# Designing a minibinder for a DUF424 family protein

The target is a DUF424 family protein from Thermoprotei.

Target sequence: MTNPLRCYYYPNIALSSTCIVVEERWCYVKVHRKGRDVLVAVCDEALLGREIQAGDLRLRVKEEFYGGVRVRVSEIASYLEEATIVNALGNDVVSELAKLIEVVMDAAVDIGGVLHVQLLLR

Starting binder sequence: MKKPKFYFTLYNAEDGDFDLDPEKEELLETSDPKEAKKMAEEIKEEYSKETGKKYIYFLAVRIE

The predicted pose of the binder on its target:
Amino acid sequence: MTNPLRCYYYPNIALSSTCIVVEERWCYVKVHRKGRDVLVAVCDEALLGREIQAGDLRLRVKEEFYGGVRVRVSEIASYLEEATIVNALGNDVVSELAKLIEVVMDAAVDIGGVLHVQLLLR
Amino acid sequence: MKKPKFYFTLYNAEDGDFDLDPEKEELLETSDPKEAKKMAEEIKEEYSKETGKKYIYFLAVRIE
């Protein structure tokens, strides 16, 4: 299990270097293509393979749907260029999308303590 | 520039999974997300009574 950290180095006249560690957040992205549709399914890293309790229902976060490549949450924006639909599950991925599209946070639905939103882009 | 359009998407969740394909999809006659959620909850409850099944709903928002 690895959690790569990004370091920022500052030049130092005393022959020492300073590294400021910034914790990266990760998610899974799977692209589903069918006809003209390009569906980007994205979920917080911690959710994949777990069950969400929503009332009396237990909802599985399926690897078949969300289990694609592991990317930085900050990189989600690059997937929007070709996406016709985005399906986002998790507080981190939803919050990242909200930075790009302000209505996202208002449209997100809380499902068992987990935010979900779907965007129809094209 | 344009007001958001909200779609109610309804999924049968009795299998413990949620799928790509909604069982029901409907345009909600509002541009207010709070109102959209209230309408979606009412429709979900009515559809559950009609079918005898348990559902969850999501909102889909159209971005132009």

All structures and binding outcomes here are computed predictions, and none has been measured.

## Contacts with target residues 103 to 116

The first substitution, Phe58Gln, replaces a ring on the binder's second strand that rests against target Ile111 and His116. Modelled in complex, the variant seems no different as a binder. Gln58 retains only His116, suggesting that the ring adds little in this setting. The starting design remains the baseline.

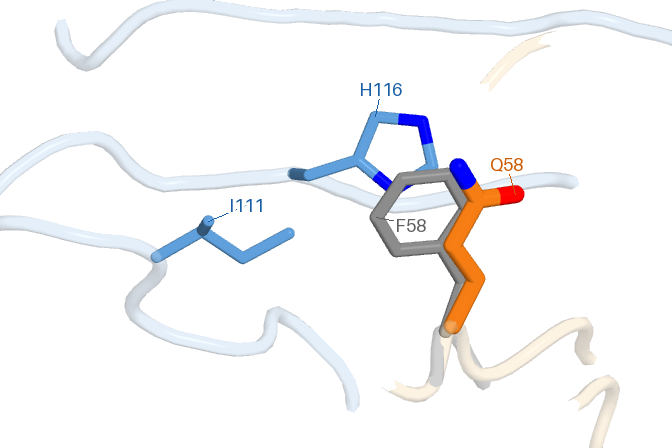
Phe58Gln, with the old side chain in gray, the new one in orange, and target Ile111 and His116 in blue. Here and below, any dashes link polar atoms that lie close in one sampled model; the text counts only contacts that most of the models share.

Pro4Arg changes a binder loop residue that touches target Val103. In predicted binding, the variant is on par with the baseline and is set aside. Arg4 still meets Val103, perhaps through the nonpolar stem of its side chain.

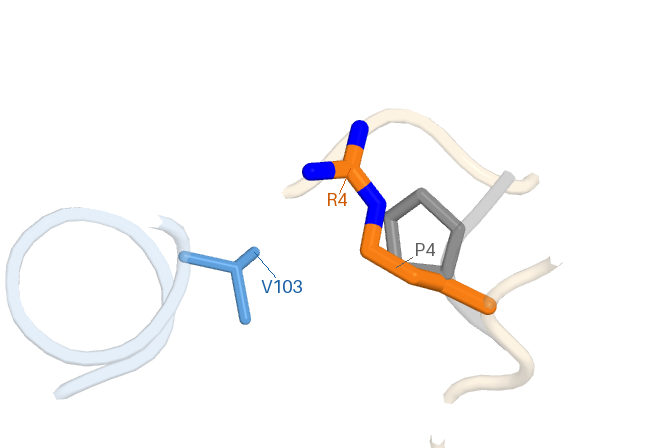
Pro4Arg beside target Val103.

Binder Pro33, in the helix, lies against target Asp106. With Pro33Ser, predicted binding stays put, and so does the baseline. Serine makes the same contact, which apparently does not require the proline ring.

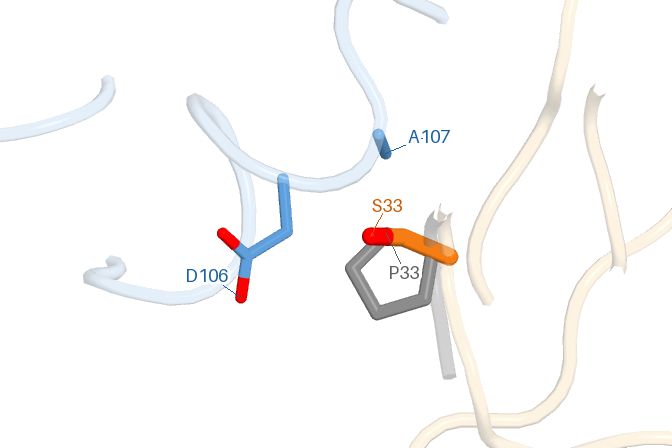
Pro33Ser with target Asp106 and Ala107.

## The long loop and the strands

Asp15Thr removes a charge from the loop after the binder's first strand, at a position with no steady target contact. The predicted advantage goes to the variant, which becomes the baseline.

Thr15 has no steady partner either, but binder Tyr11 now touches target Leu59 and hydrogen-bonds to the backbone of target Arg60. Binder Glu23 gains a salt bridge to target Lys34, while some packing elsewhere disappears. The benefit may be indirect, arising from how the loop settles.

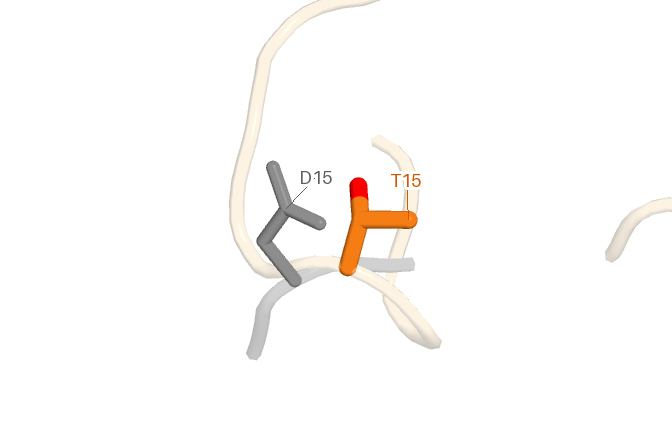
Asp15Thr, with no target residue close enough to be drawn.

The next variant combines Ala13Ser, Phe18Tyr, Glu25Phe and Pro33Ala. In the baseline, binder Ala13 touches target Leu57 and binder Pro33 touches target Asp106, while Phe18 and Glu25 have no stable partners. Under these substitutions the interface is expected to become stronger, and all four are carried forward.

Ser13 adds a hydrogen bond to the target backbone at Arg58. Tyr18 makes one at Arg60 and nestles among target Leu59, Lys62, Phe65 and Tyr66. Phe25 covers target Ile85, Gln118 and Leu120, and Ala33 keeps the proline's contact. Hydroxyls that satisfy exposed backbone and rings that bury nonpolar surface both plausibly help, but their contributions cannot be separated.

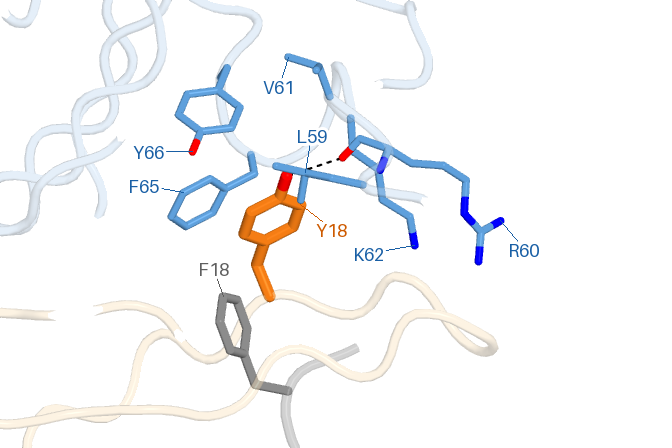
Phe18Tyr, with the old binder laid onto the new pose, among target Leu59, Arg60, Lys62, Phe65 and Tyr66.

Tyr18Leu, Ile56Leu, Val61Glu and Ile63Val together alter that tyrosine and the second strand. Binder Ile56 touches target Leu57, Leu59 and Ile111; Val61 touches target Val103 and Ala107; and Ile63 touches target Ile101 and Val103. The variant is predicted to associate less readily than the baseline and is dropped.

Leu18 lacks the hydroxyl for bonding to target Arg60, Leu56 shifts to target Ala54 and Leu57, and Val63 meets target Ile101, Leu119 and Leu121. Backbone pairing at binder positions 61 and 63 survives, but Glu61 brings a negative charge onto nonpolar surface near target Asp106. Repulsion and a looser loop are both possible causes.

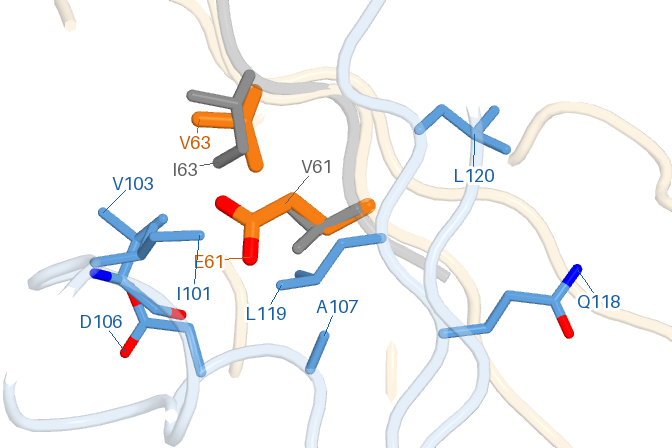
Val61Glu and Ile63Val with target Ile101, Val103, Asp106, Ala107 and Gln118 to Leu120.

Tyr11Thr shortens the first-strand residue that reaches target Leu59 and the Arg60 backbone. The modelled variant appears to be a weaker binder, so Tyr11 stays. Thr11 only grazes target Leu57, and binder residues 13, 15 and 16 also lose hydrogen bonds to the target. The tyrosine's reach probably helps hold the adjoining loop in place.

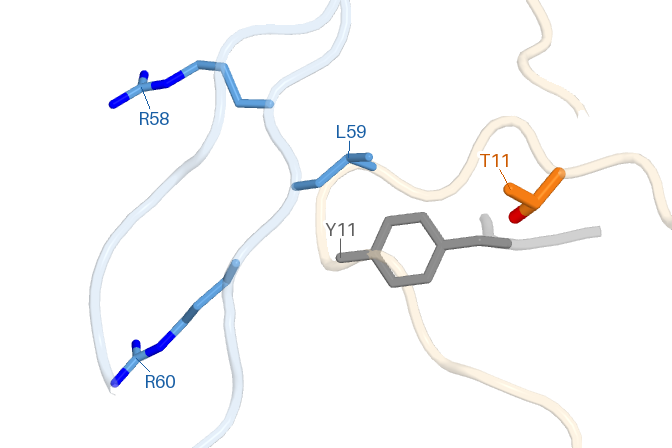
Tyr11Thr with target Arg58, Leu59 and Arg60.

Ser13Arg replaces the small loop residue that touches target Leu57 and bonds to the Arg58 backbone. In computed binding, this makes the binder inferior to the baseline, which keeps serine. Arg13 merely brushes target Arg58, and hydrogen bonds from binder residues 11, 15 and 16 vanish. A long, positive side chain may fit poorly beside this arginine-bearing target strand.

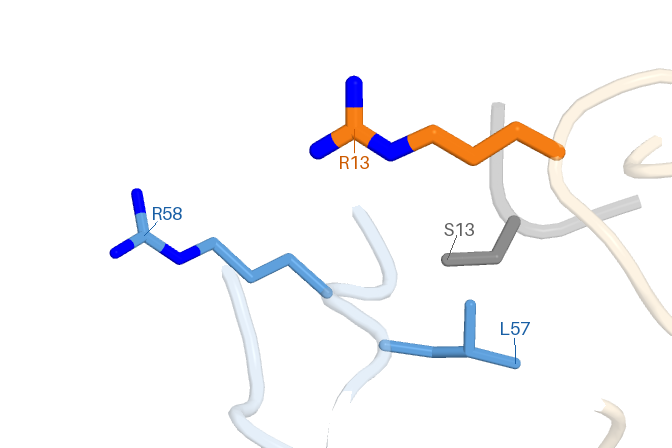
Ser13Arg beside target Leu57 and Arg58.

## Around target Leu120 and Ile85

Binder Arg62, on the second strand, leans on target Leu120. If Arg62Gln is made, predicted binding holds level, and the baseline is unchanged. Glutamine preserves the contact, so the positive charge seems dispensable.

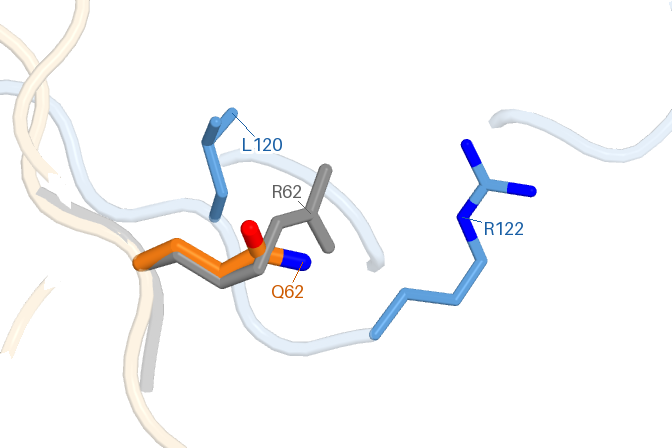
Arg62Gln with target Leu120 and Arg122.

Arg62Leu puts a nonpolar side chain at the same site beside target Leu120. Compared with the baseline, the variant has the advantage in predicted binding and is adopted. Leu62 keeps that contact, binder Thr9 gains a hydrogen bond to target Gln118, and binder Ile63 reaches target Leu119. Since glutamine brings no gain, a better hydrophobic match is a likelier explanation than charge removal alone.

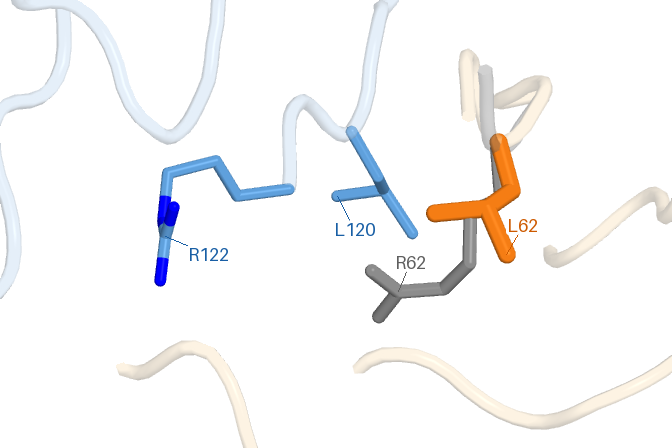
Arg62Leu with target Leu120 and Arg122.

Pro22Asn alters a binder loop residue resting on target Asp37. The interface is expected to become neither stronger nor weaker, and proline is retained. Asn22 forms a backbone hydrogen bond to Asp37 and touches target Ile85, gains that may be offset by greater loop flexibility.

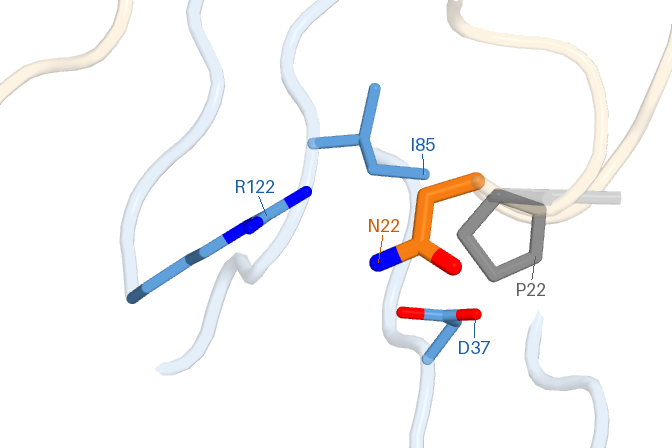
Pro22Asn with target Asp37, Ile85 and Arg122.

## Aromatic side chains and their neighbors

Tyr7Arg, Thr9Asp, Tyr18Phe and Phe58Asp come as one variant. Binder Tyr7 touches target Leu120, while Thr9 and Tyr18 bond to target Gln118 and Arg60, respectively. Binder Phe58 now contacts target Leu59, Ile111, His116 and Gln118. The variant is predicted to associate far less readily than the baseline and is discarded.

Arg7 and Asp9 keep their predecessors' partners. Phe18 loses the hydrogen bond and moves toward target Ile52, Leu89 and Ile111. Asp58 bonds to target His116 and Gln118 but gives up Leu59 and Ile111, and binder Tyr11 and Ser13 lose their holds on the target backbone. The missing hydroxyl and the charge at a largely nonpolar site are plausible causes, though neither is isolated.

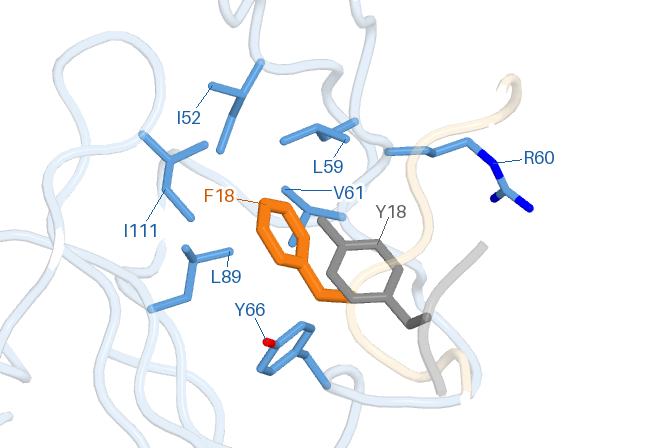
Tyr18Phe, with the old binder laid onto the new pose, among target Ile52, Leu59, Arg60, Tyr66, Leu89 and Ile111.

Another combination is Thr9Gln, Ser13Ala, Leu20Pro and Phe58Leu. Binder Thr9 and Ser13 bond to target Gln118 and Arg58, respectively, Leu20 touches target His32 and Phe65, and Phe58 fills the site just described. Modelled with the target, this variant seems a far weaker binder, and the baseline stands.

Gln9 has no lasting contact, Ala13 touches target Leu57 and Leu59 without a hydrogen bond, and Pro20 moves to target Leu39. Leu58 only skims its neighbors, and binder Tyr11 loses its contacts. Hydrophobicity alone may be insufficient at position 58, although any of the four substitutions could contribute.

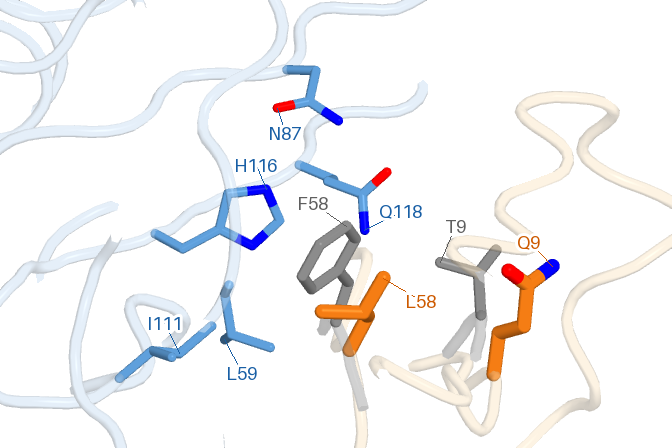
Phe58Leu and Thr9Gln with target Leu59, Asn87, Ile111, His116 and Gln118.

Tyr57Phe removes the hydroxyl from a second-strand residue lying against target Val109. Predicted binding is on par with the baseline, which keeps tyrosine. Phe57 makes the same contact, suggesting that the ring suffices here.

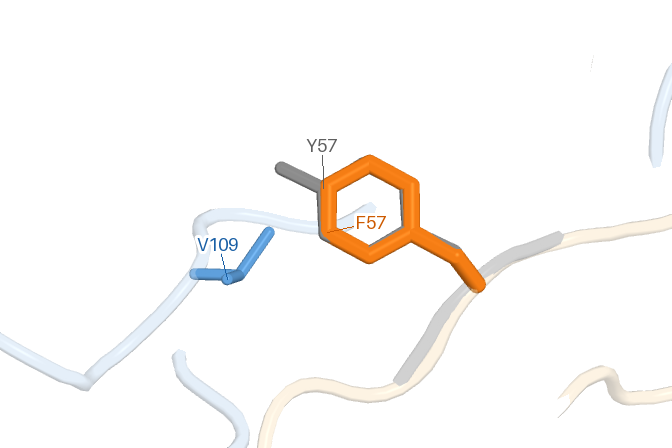
Tyr57Phe beside target Val109.

Tyr7Trp enlarges the first-strand ring that meets target Leu120. With this substitution, computed binding stays about where it is, and the variant is not kept. Trp7 still touches only Leu120, so its extra surface apparently goes unused.

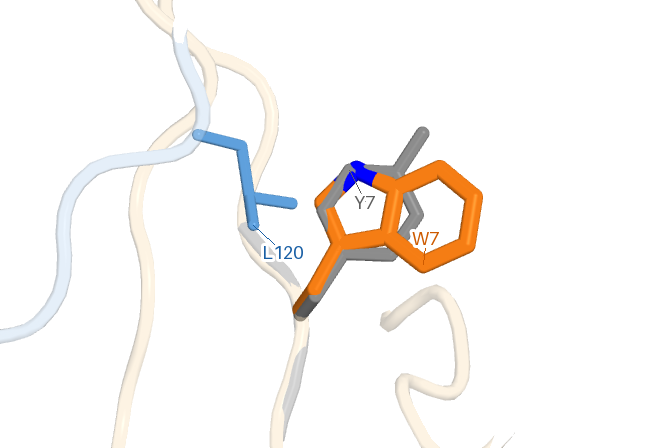
Tyr7Trp beside target Leu120.

Phe58Gln is now made in the current baseline, where the ring contacts target Leu59, Ile111, His116 and Gln118. The predicted advantage goes to the baseline by a large margin, and Phe58 stays.

Gln58 touches target His116 and bonds to Gln118, but binder Thr9, Tyr11 and Ser13 lose their hydrogen bonds to the target. The same substitution is neutral in the starting design, which lacks those bonds. The ring probably supports a network that has formed since, so tolerance in one background need not carry over to another.

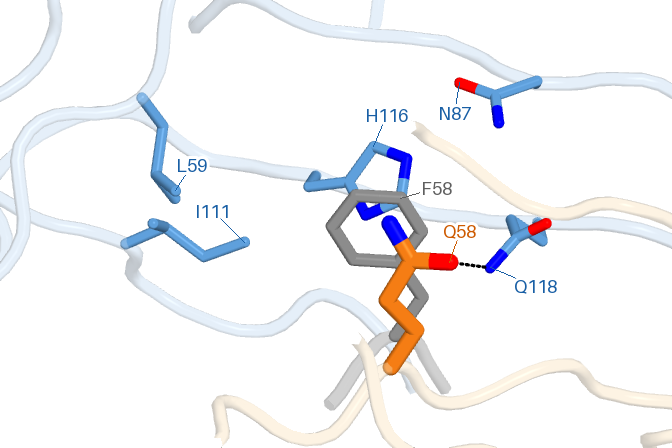
Phe58Gln with target Leu59, Asn87, Ile111, His116 and Gln118.

## The whole interface

The best design carries Ala13Ser, Asp15Thr, Phe18Tyr, Glu25Phe, Pro33Ala and Arg62Leu, and is predicted to bind far better than the start, with a confidently modelled interface.

Final binder sequence: MKKPKFYFTLYNSETGDYDLDPEKFELLETSDAKEAKKMAEEIKEEYSKETGKKYIYFLAVLIE

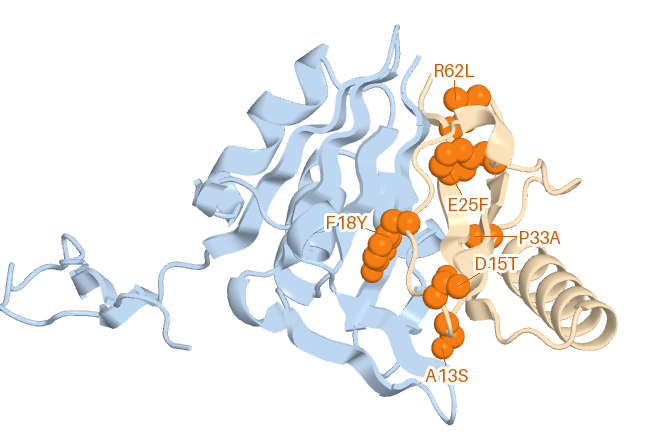
The final complex, with the target in pale blue, the binder in pale orange and the substituted side chains as orange spheres.

The predictions favor a binder strand that pairs with the target backbone at Gln118 and Leu120 through binder residues 59, 61 and 63. Its preferred side chains are nonpolar, notably Phe58 against target Leu59 and Ile111, and Leu62 against target Leu120. They also favor hydroxyl-bearing Tyr11, Ser13 and Tyr18 on the binder, bonding to the target backbone at Arg58 and Arg60, with threonine preferred to aspartate at binder position 15. Support for binder Tyr18 and Phe25 comes only from combined substitutions.

Binder positions 4, 7, 22, 33 and 57 tolerate the single substitutions tried. The predictions argue against shortening Tyr11, placing arginine at 13, or making 58 polar once the loop is engaged. More tentatively, they disfavor removing the hydroxyl at 18 or putting an acid at 61, close to target Asp106.